Client: What surface of the target does this nanobody cover?

Consultant: Mostly a patch of strands near the N-terminus of a bacterial DUF7718 domain-containing protein. Every structure and outcome we discuss is a computed prediction, untested by experiment.

Client: Here is the target: MEYKSYVHMLTPTDRKRYQHLREGKKISGFVVQYETKIGDKWYPVVRYDTAHGVAHKDVLNHRGLREKVMLGEMDYKEALNLADVDIRENWTSYRAQFLRRMGKSTTPP

And the starting nanobody, numbered sequentially rather than by an antibody scheme: QVQLQESGGGLVQPGGSLRLSCAASGSTFEDSALGWYRQPPGKQREWVATILYAGITKYADSVKGRFAISRDNAKNTVYLQMNDLKPEDTAVYYCNAVLNNVESWGQGTQVTVSS

The two are predicted to dock like this:
Amino acid sequence: MEYKSYVHMLTPTDRKRYQHLREGKKISGFVVQYETKIGDKWYPVVRYDTAHGVAHKDVLNHRGLREKVMLGEMDYKEALNLADVDIRENWTSYRAQFLRRMGKSTTPP
Amino acid sequence: QVQLQESGGGLVQPGGSLRLSCAASGSTFEDSALGWYRQPPGKQREWVATILYAGITKYADSVKGRFAISRDNAKNTVYLQMNDLKPEDTAVYYCNAVLNNVESWGQGTQVTVSS
């Protein structure tokens, strides 16, 4: 069993967290998460993970309430790639939605 | 880069319990993937357990149901609760932290399970 962890900064206030477990060629668990910093606190905005034995996606608000998004049945390698692409391409849209739900404008920090 | 120090090892009878601790110094503990490995006498180091962000845990088959990994980010500490210990669990136990292609290892703590 090998495990990896990365934190990749997208901007000084936006980052992607990436962790996975590998058993040979198989991915046996992962977390991929986009986070944004507001004030002195980092907030999870979108999370893909395998915490319940299947891959799933959550869209979160500032209080941690989760909107689950169905992925269908998908192997973990496929789901991990989907998560990476989705966050890379759409993190600014997720951030804007998150800020709107907080009741704040999308004013730069 | 974290520095890691294990503690809590010792001699214990079969069926006994121990709790290992691994204290981290440095600023990256919360972001790290954390785990425990062990090296039995005369054998290669083997994986025991891992804990990821959001509390995702995985265990080697040989310890599943008997060992539990946990973390306390406020104390920069990872734990391994070892129950129902067997002679086969005798090893030097190492904690490990991984972040951004950097692996950090503790110096190890000896666990001996013997009558």

The first trial changes the binder's Tyr53 to Leu and Leu99 to His. How does it fare?

Consultant: The predicted effect is negative. In CDR2, Tyr53 lies against target Arg17 and hydrogen-bonds through its backbone to target Gln19; in CDR3, Leu99 rests on target Ser5. The variant cannot be placed reliably, and neither edit can be singled out.

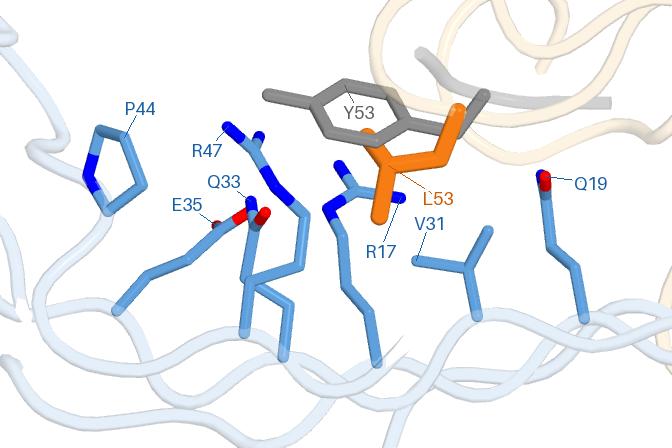
Tyr53 to Leu near target Arg17 and Gln19, with the old side chain gray, the new one orange and target residues blue. In every panel, a dashed line is a polar contact in that particular model; the text follows the consensus of the predictions, so the two can differ.

Client: What about Ser32 to Phe with Leu52 to Ala?

Consultant: Predicted affinity falls sharply. Ser32, in CDR1, only grazes target Ser5 and Gln19, while Leu52 sits against target Gln19 and Leu21. No dependable pose emerges, but alanine may sacrifice hydrophobic contact, or phenylalanine may crowd the loop.

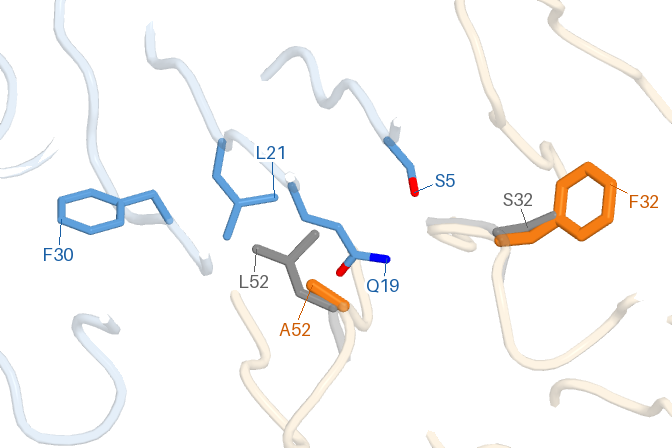
Leu52 to Ala and Ser32 to Phe, with target Ser5, Gln19 and Leu21.

Client: And Glu30 to Arg, Asp31 to Glu and Asn101 to Val?

Consultant: They come out far behind in the prediction. Glu30 brushes target Arg17, Asp31 forms a salt bridge with it, and Asn101 hydrogen-bonds to target Tyr6. The new arrangement is uncertain; added positive charge and a longer acid might both disturb the pairing with Arg17.

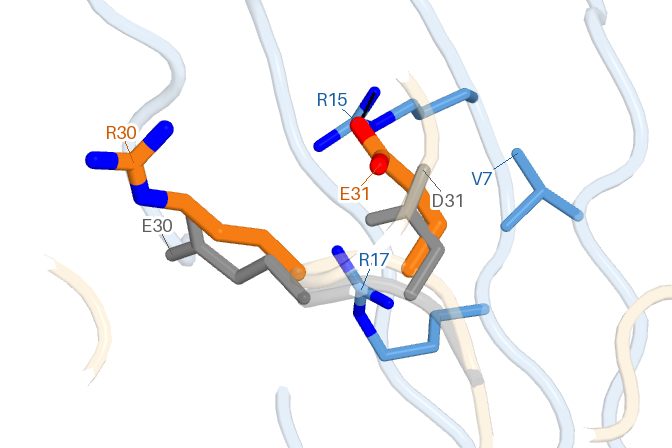
Asp31 to Glu and Glu30 to Arg, near target Val7, Arg15 and Arg17.

Client: Asn101 to Met, by itself?

Consultant: That is predicted to diminish binding. Methionine's placement is unresolved, but a longer, greasy side chain may fit poorly where asparagine meets target Tyr6.

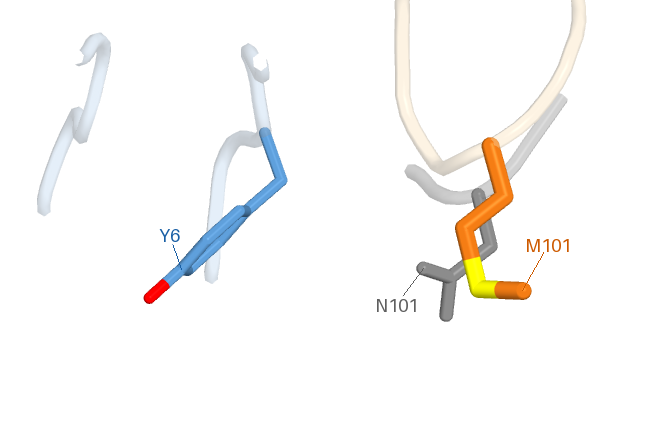
Asn101 to Met beside target Tyr6.

Client: How about Ser32 to His, Gly35 to Ser and Tyr53 to Asp?

Consultant: This scores far below the best design so far, still the starting one. Gly35's backbone hydrogen-bonds to target Tyr3, so a side chain there could intrude. With three edits and no trustworthy pose, that remains a guess.

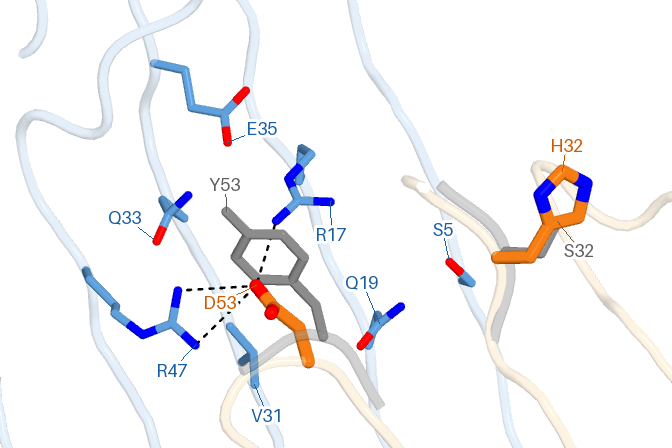
Tyr53 to Asp and Ser32 to His, with target Ser5, Arg17 and Gln19.

Client: What does Val98 to Tyr do?

Consultant: Predicted affinity falls. Val98, in CDR3, nestles against target Tyr3. The variant's position is unclear, though a large ring may need more room than this spot offers.

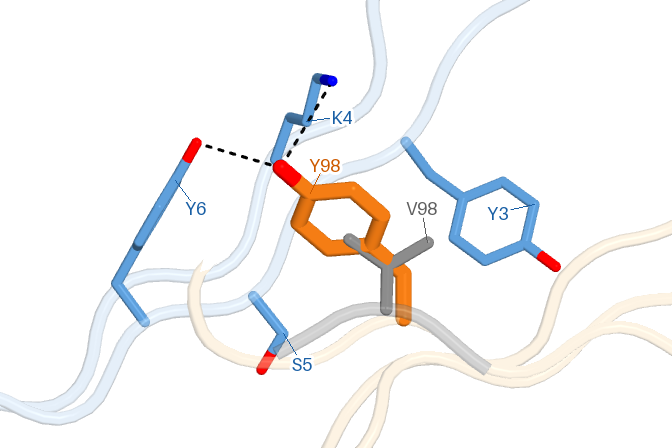
Val98 to Tyr beside target Tyr3, Lys4, Ser5 and Tyr6.

Client: Leu52 to Ile together with Asn96 to Pro?

Consultant: The pair comes out behind in the prediction. Isoleucine would change the shape meeting target Gln19 and Leu21, and proline cannot donate a hydrogen bond as Asn96 can to target Tyr3. Without a settled pose, either could be responsible.

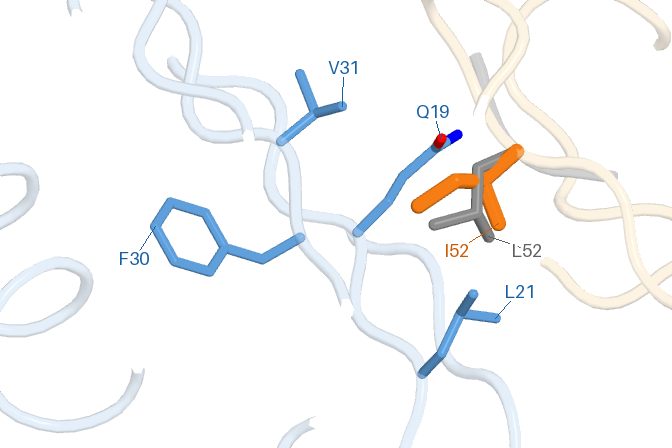
Leu52 to Ile near target Gln19, Leu21, Phe30 and Val31.

Client: And Asn101 to Gly?

Consultant: Predicted binding is essentially unchanged, so Asn101 stays. Glycine gives up the hydrogen bond to target Tyr6 and hardly reaches it. That contact seems dispensable, suggesting that methionine's problem is what it adds.

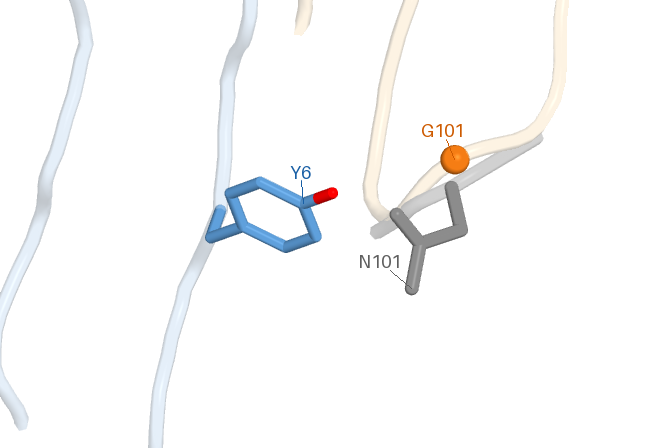
Asn101 to Gly beside target Tyr6.

Client: What happens with Thr50 to Lys, Leu52 to Met and Asn100 to Arg?

Consultant: The predicted effect is strongly negative. The binder's Thr50 sits against target Tyr3 and Leu21, while Asn100 hydrogen-bonds to the backbone of target Ser5 and Val7. No reliable complex results; long, charged side chains may suit neither place.

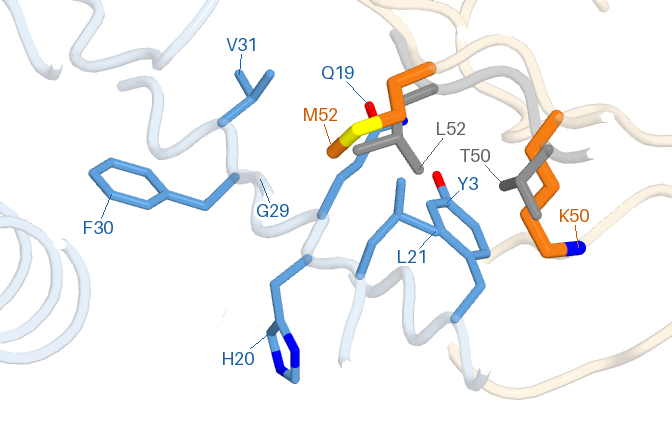
Leu52 to Met and Thr50 to Lys, with target Tyr3, Gln19 and Leu21.

Client: Val98 to Asp?

Consultant: It is predicted to boost binding and joins the best design so far. Aspartate keeps valine's contact with target Tyr3, adding a salt bridge to target Lys4 and a hydrogen bond to the backbone of target Ser5. The binder's Asn96 also gains a backbone hydrogen bond to Tyr3. A short acid apparently reaches polar partners that valine cannot use.

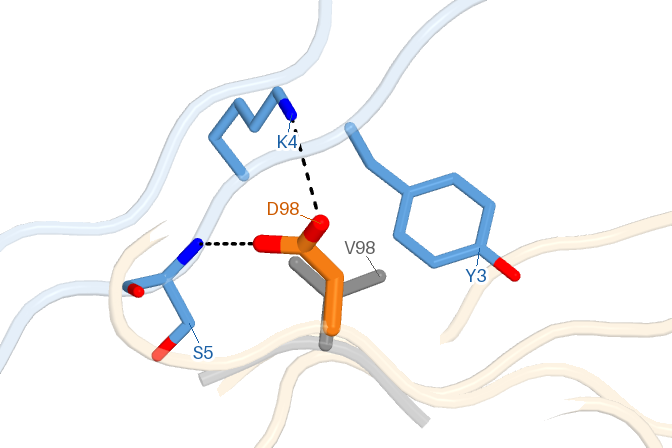
Val98 to Asp beside target Tyr3, Lys4 and Ser5.

Client: On that design, what about Thr50 to Met, Tyr53 to Asp and Asn100 to Tyr?

Consultant: Predicted affinity drops steeply. Tyr53, which now also hydrogen-bonds to target Gln33, loses its ring, while the binder's positions 50 and 100 grow bulkier. The variant has no convincing pose, so the cause stays open.

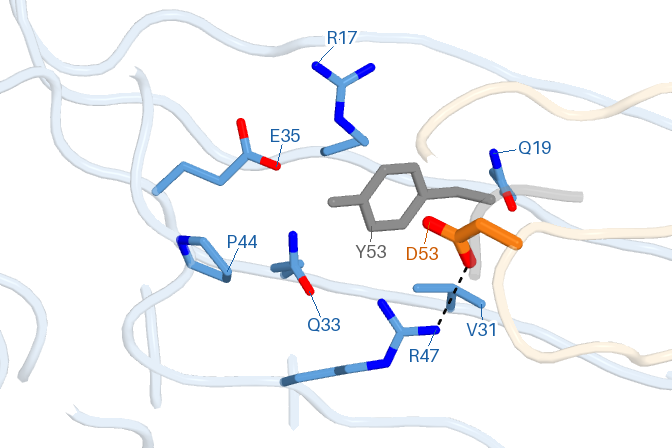
Tyr53 to Asp near target Arg17, Gln19 and Gln33.

Client: Leu34 to Met, Asn96 to Gly and Asn101 to Phe?

Consultant: They score far below the best design so far. Leu34 scarcely meets target Tyr3, but Asn96 both rests on it and hydrogen-bonds to it. The new geometry is doubtful; glycine might leave a gap, or phenylalanine might crowd target Tyr6.

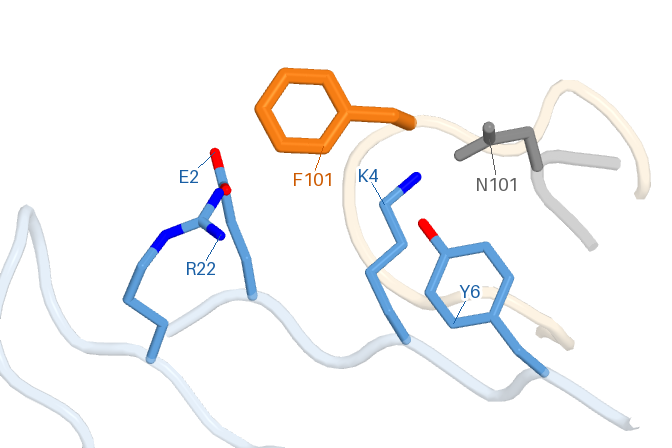
Asn101 to Phe, laid onto the earlier design's pose, near target Lys4 and Tyr6.

Client: How does the binder's Thr50 to Tyr fare alone?

Consultant: It is predicted to diminish binding greatly. Threonine fits against target Tyr3 and Leu21, whereas tyrosine yields no firm placement. Lysine and methionine here also belong to losing variants, so space is probably tight.

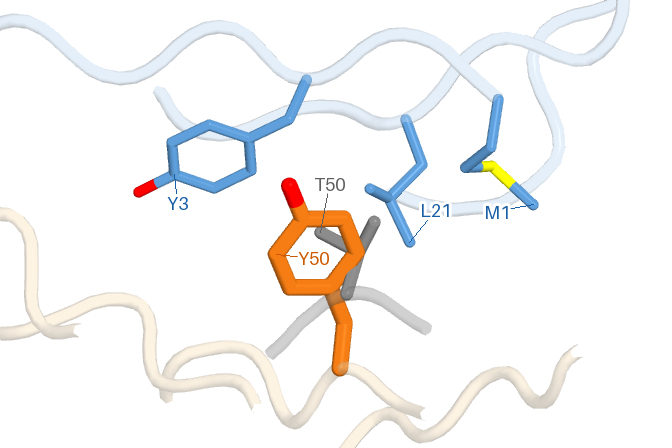
The binder's Thr50 to Tyr, with target Met1, Tyr3 and Leu21.

Client: And Asp98 to Glu?

Consultant: The predicted effect is heavily negative. The charge is unchanged, so length probably matters: one more carbon may prevent the acid from engaging target Lys4 and the Ser5 backbone together. The pose is too uncertain to confirm that.

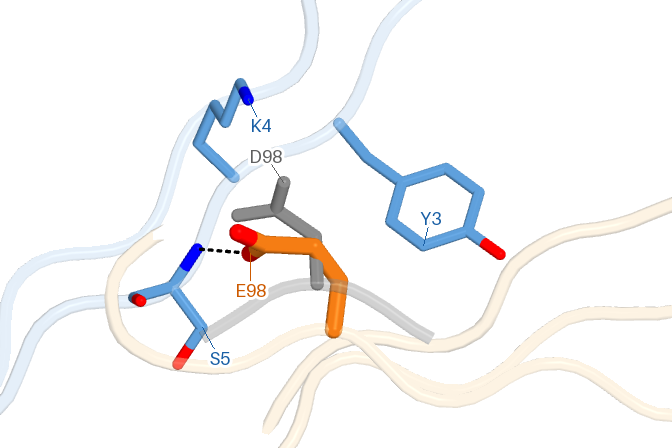
Asp98 to Glu beside target Tyr3, Lys4 and Ser5.

Client: What about Tyr53 to Leu, Ala54 to Tyr and Asn96 to Val?

Consultant: This comes out ahead in the prediction, and all three carry forward. Ala54 only skims target Arg47; Tyr54 lies against target Val31 and Arg47 and hydrogen-bonds to Arg47 and target Gln33. Leu53 gives up target Arg17 and Gln33 but rests on target Gln19, keeping the backbone bond. Val96 retains packing and a backbone bond with target Tyr3, losing the side-chain bond. Elsewhere, the binder's Ile56 leaves Val31, and its Asp98 leaves Tyr3. Tyr54 plausibly drives the gain, though no variant isolates it.

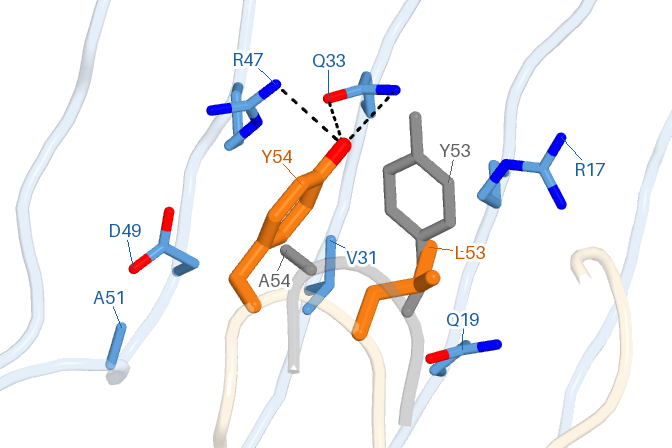
Tyr53 to Leu and Ala54 to Tyr, with target Gln19, Val31, Gln33 and Arg47.

Client: And Leu34 to Phe with Leu99 to Thr?

Consultant: Predicted affinity rises, so both are kept. Phe34, like leucine, only grazes target Tyr3, and Thr99 makes less contact with target Ser5, so their own contacts don't explain it. The loops may shift: the binder's Glu30 gains backbone hydrogen bonds to target Arg17 and Gln19, and Asp98 returns to Tyr3.

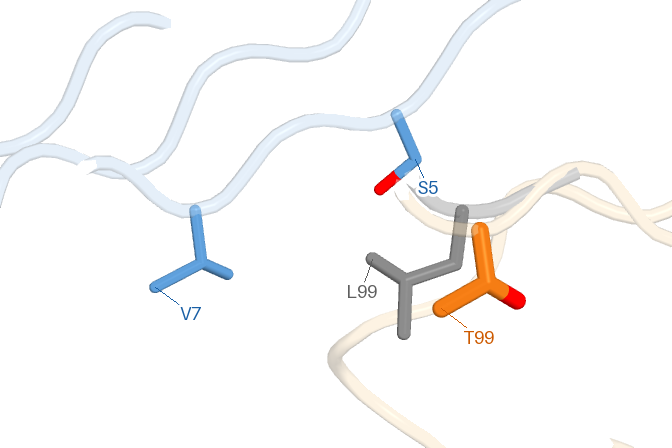
Leu99 to Thr near target Ser5 and Val7.

Client: Which design is best overall?

Consultant: That last one, with Phe34, Leu53, Tyr54, Val96, Asp98 and Thr99. It scores far above the start, and its predicted interface is confident: QVQLQESGGGLVQPGGSLRLSCAASGSTFEDSAFGWYRQPPGKQREWVATILLYGITKYADSVKGRFAISRDNAKNTVYLQMNDLKPEDTAVYYCVADTNNVESWGQGTQVTVSS

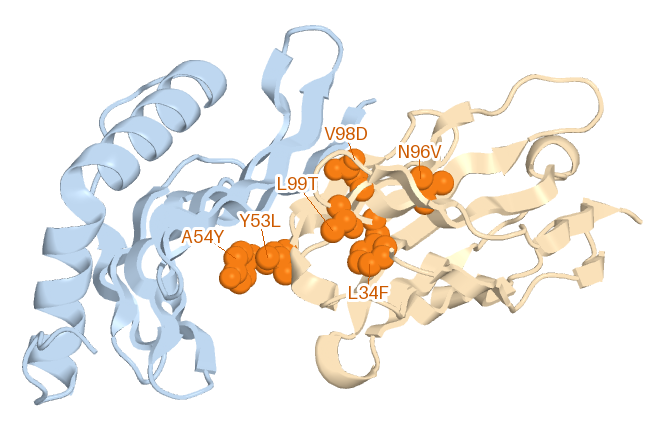
The final complex, target pale blue and binder pale orange, with side chains that differ from the start as orange spheres.

Client: So what does this target want from a binder?

Consultant: The predictions favor surrounding target Tyr3 with compact binder residues, Ala33, Gly35, Thr50 and Val96, alongside framework Tyr37. They favor short acids facing the target's positive charges: Asp98 for Lys4, the best-isolated gain, and Asp31 for Arg17. Binder Asn100 hydrogen-bonds along the backbone of target Ser5 and Val7. In CDR2, Leu52 and Leu53 cover target Gln19, with Leu52 also reaching Leu21, while Tyr54 offers a ring and hydrogen bonds to the target's Val31, Gln33 and Arg47 patch.

On the binder, the predictions argue against bulk at position 50, a ring or longer acid at 98, and large hydrophobic side chains at 101. Edits that lose only in combination remain less certain, as Leu53 shows by appearing in both a losing and a winning design.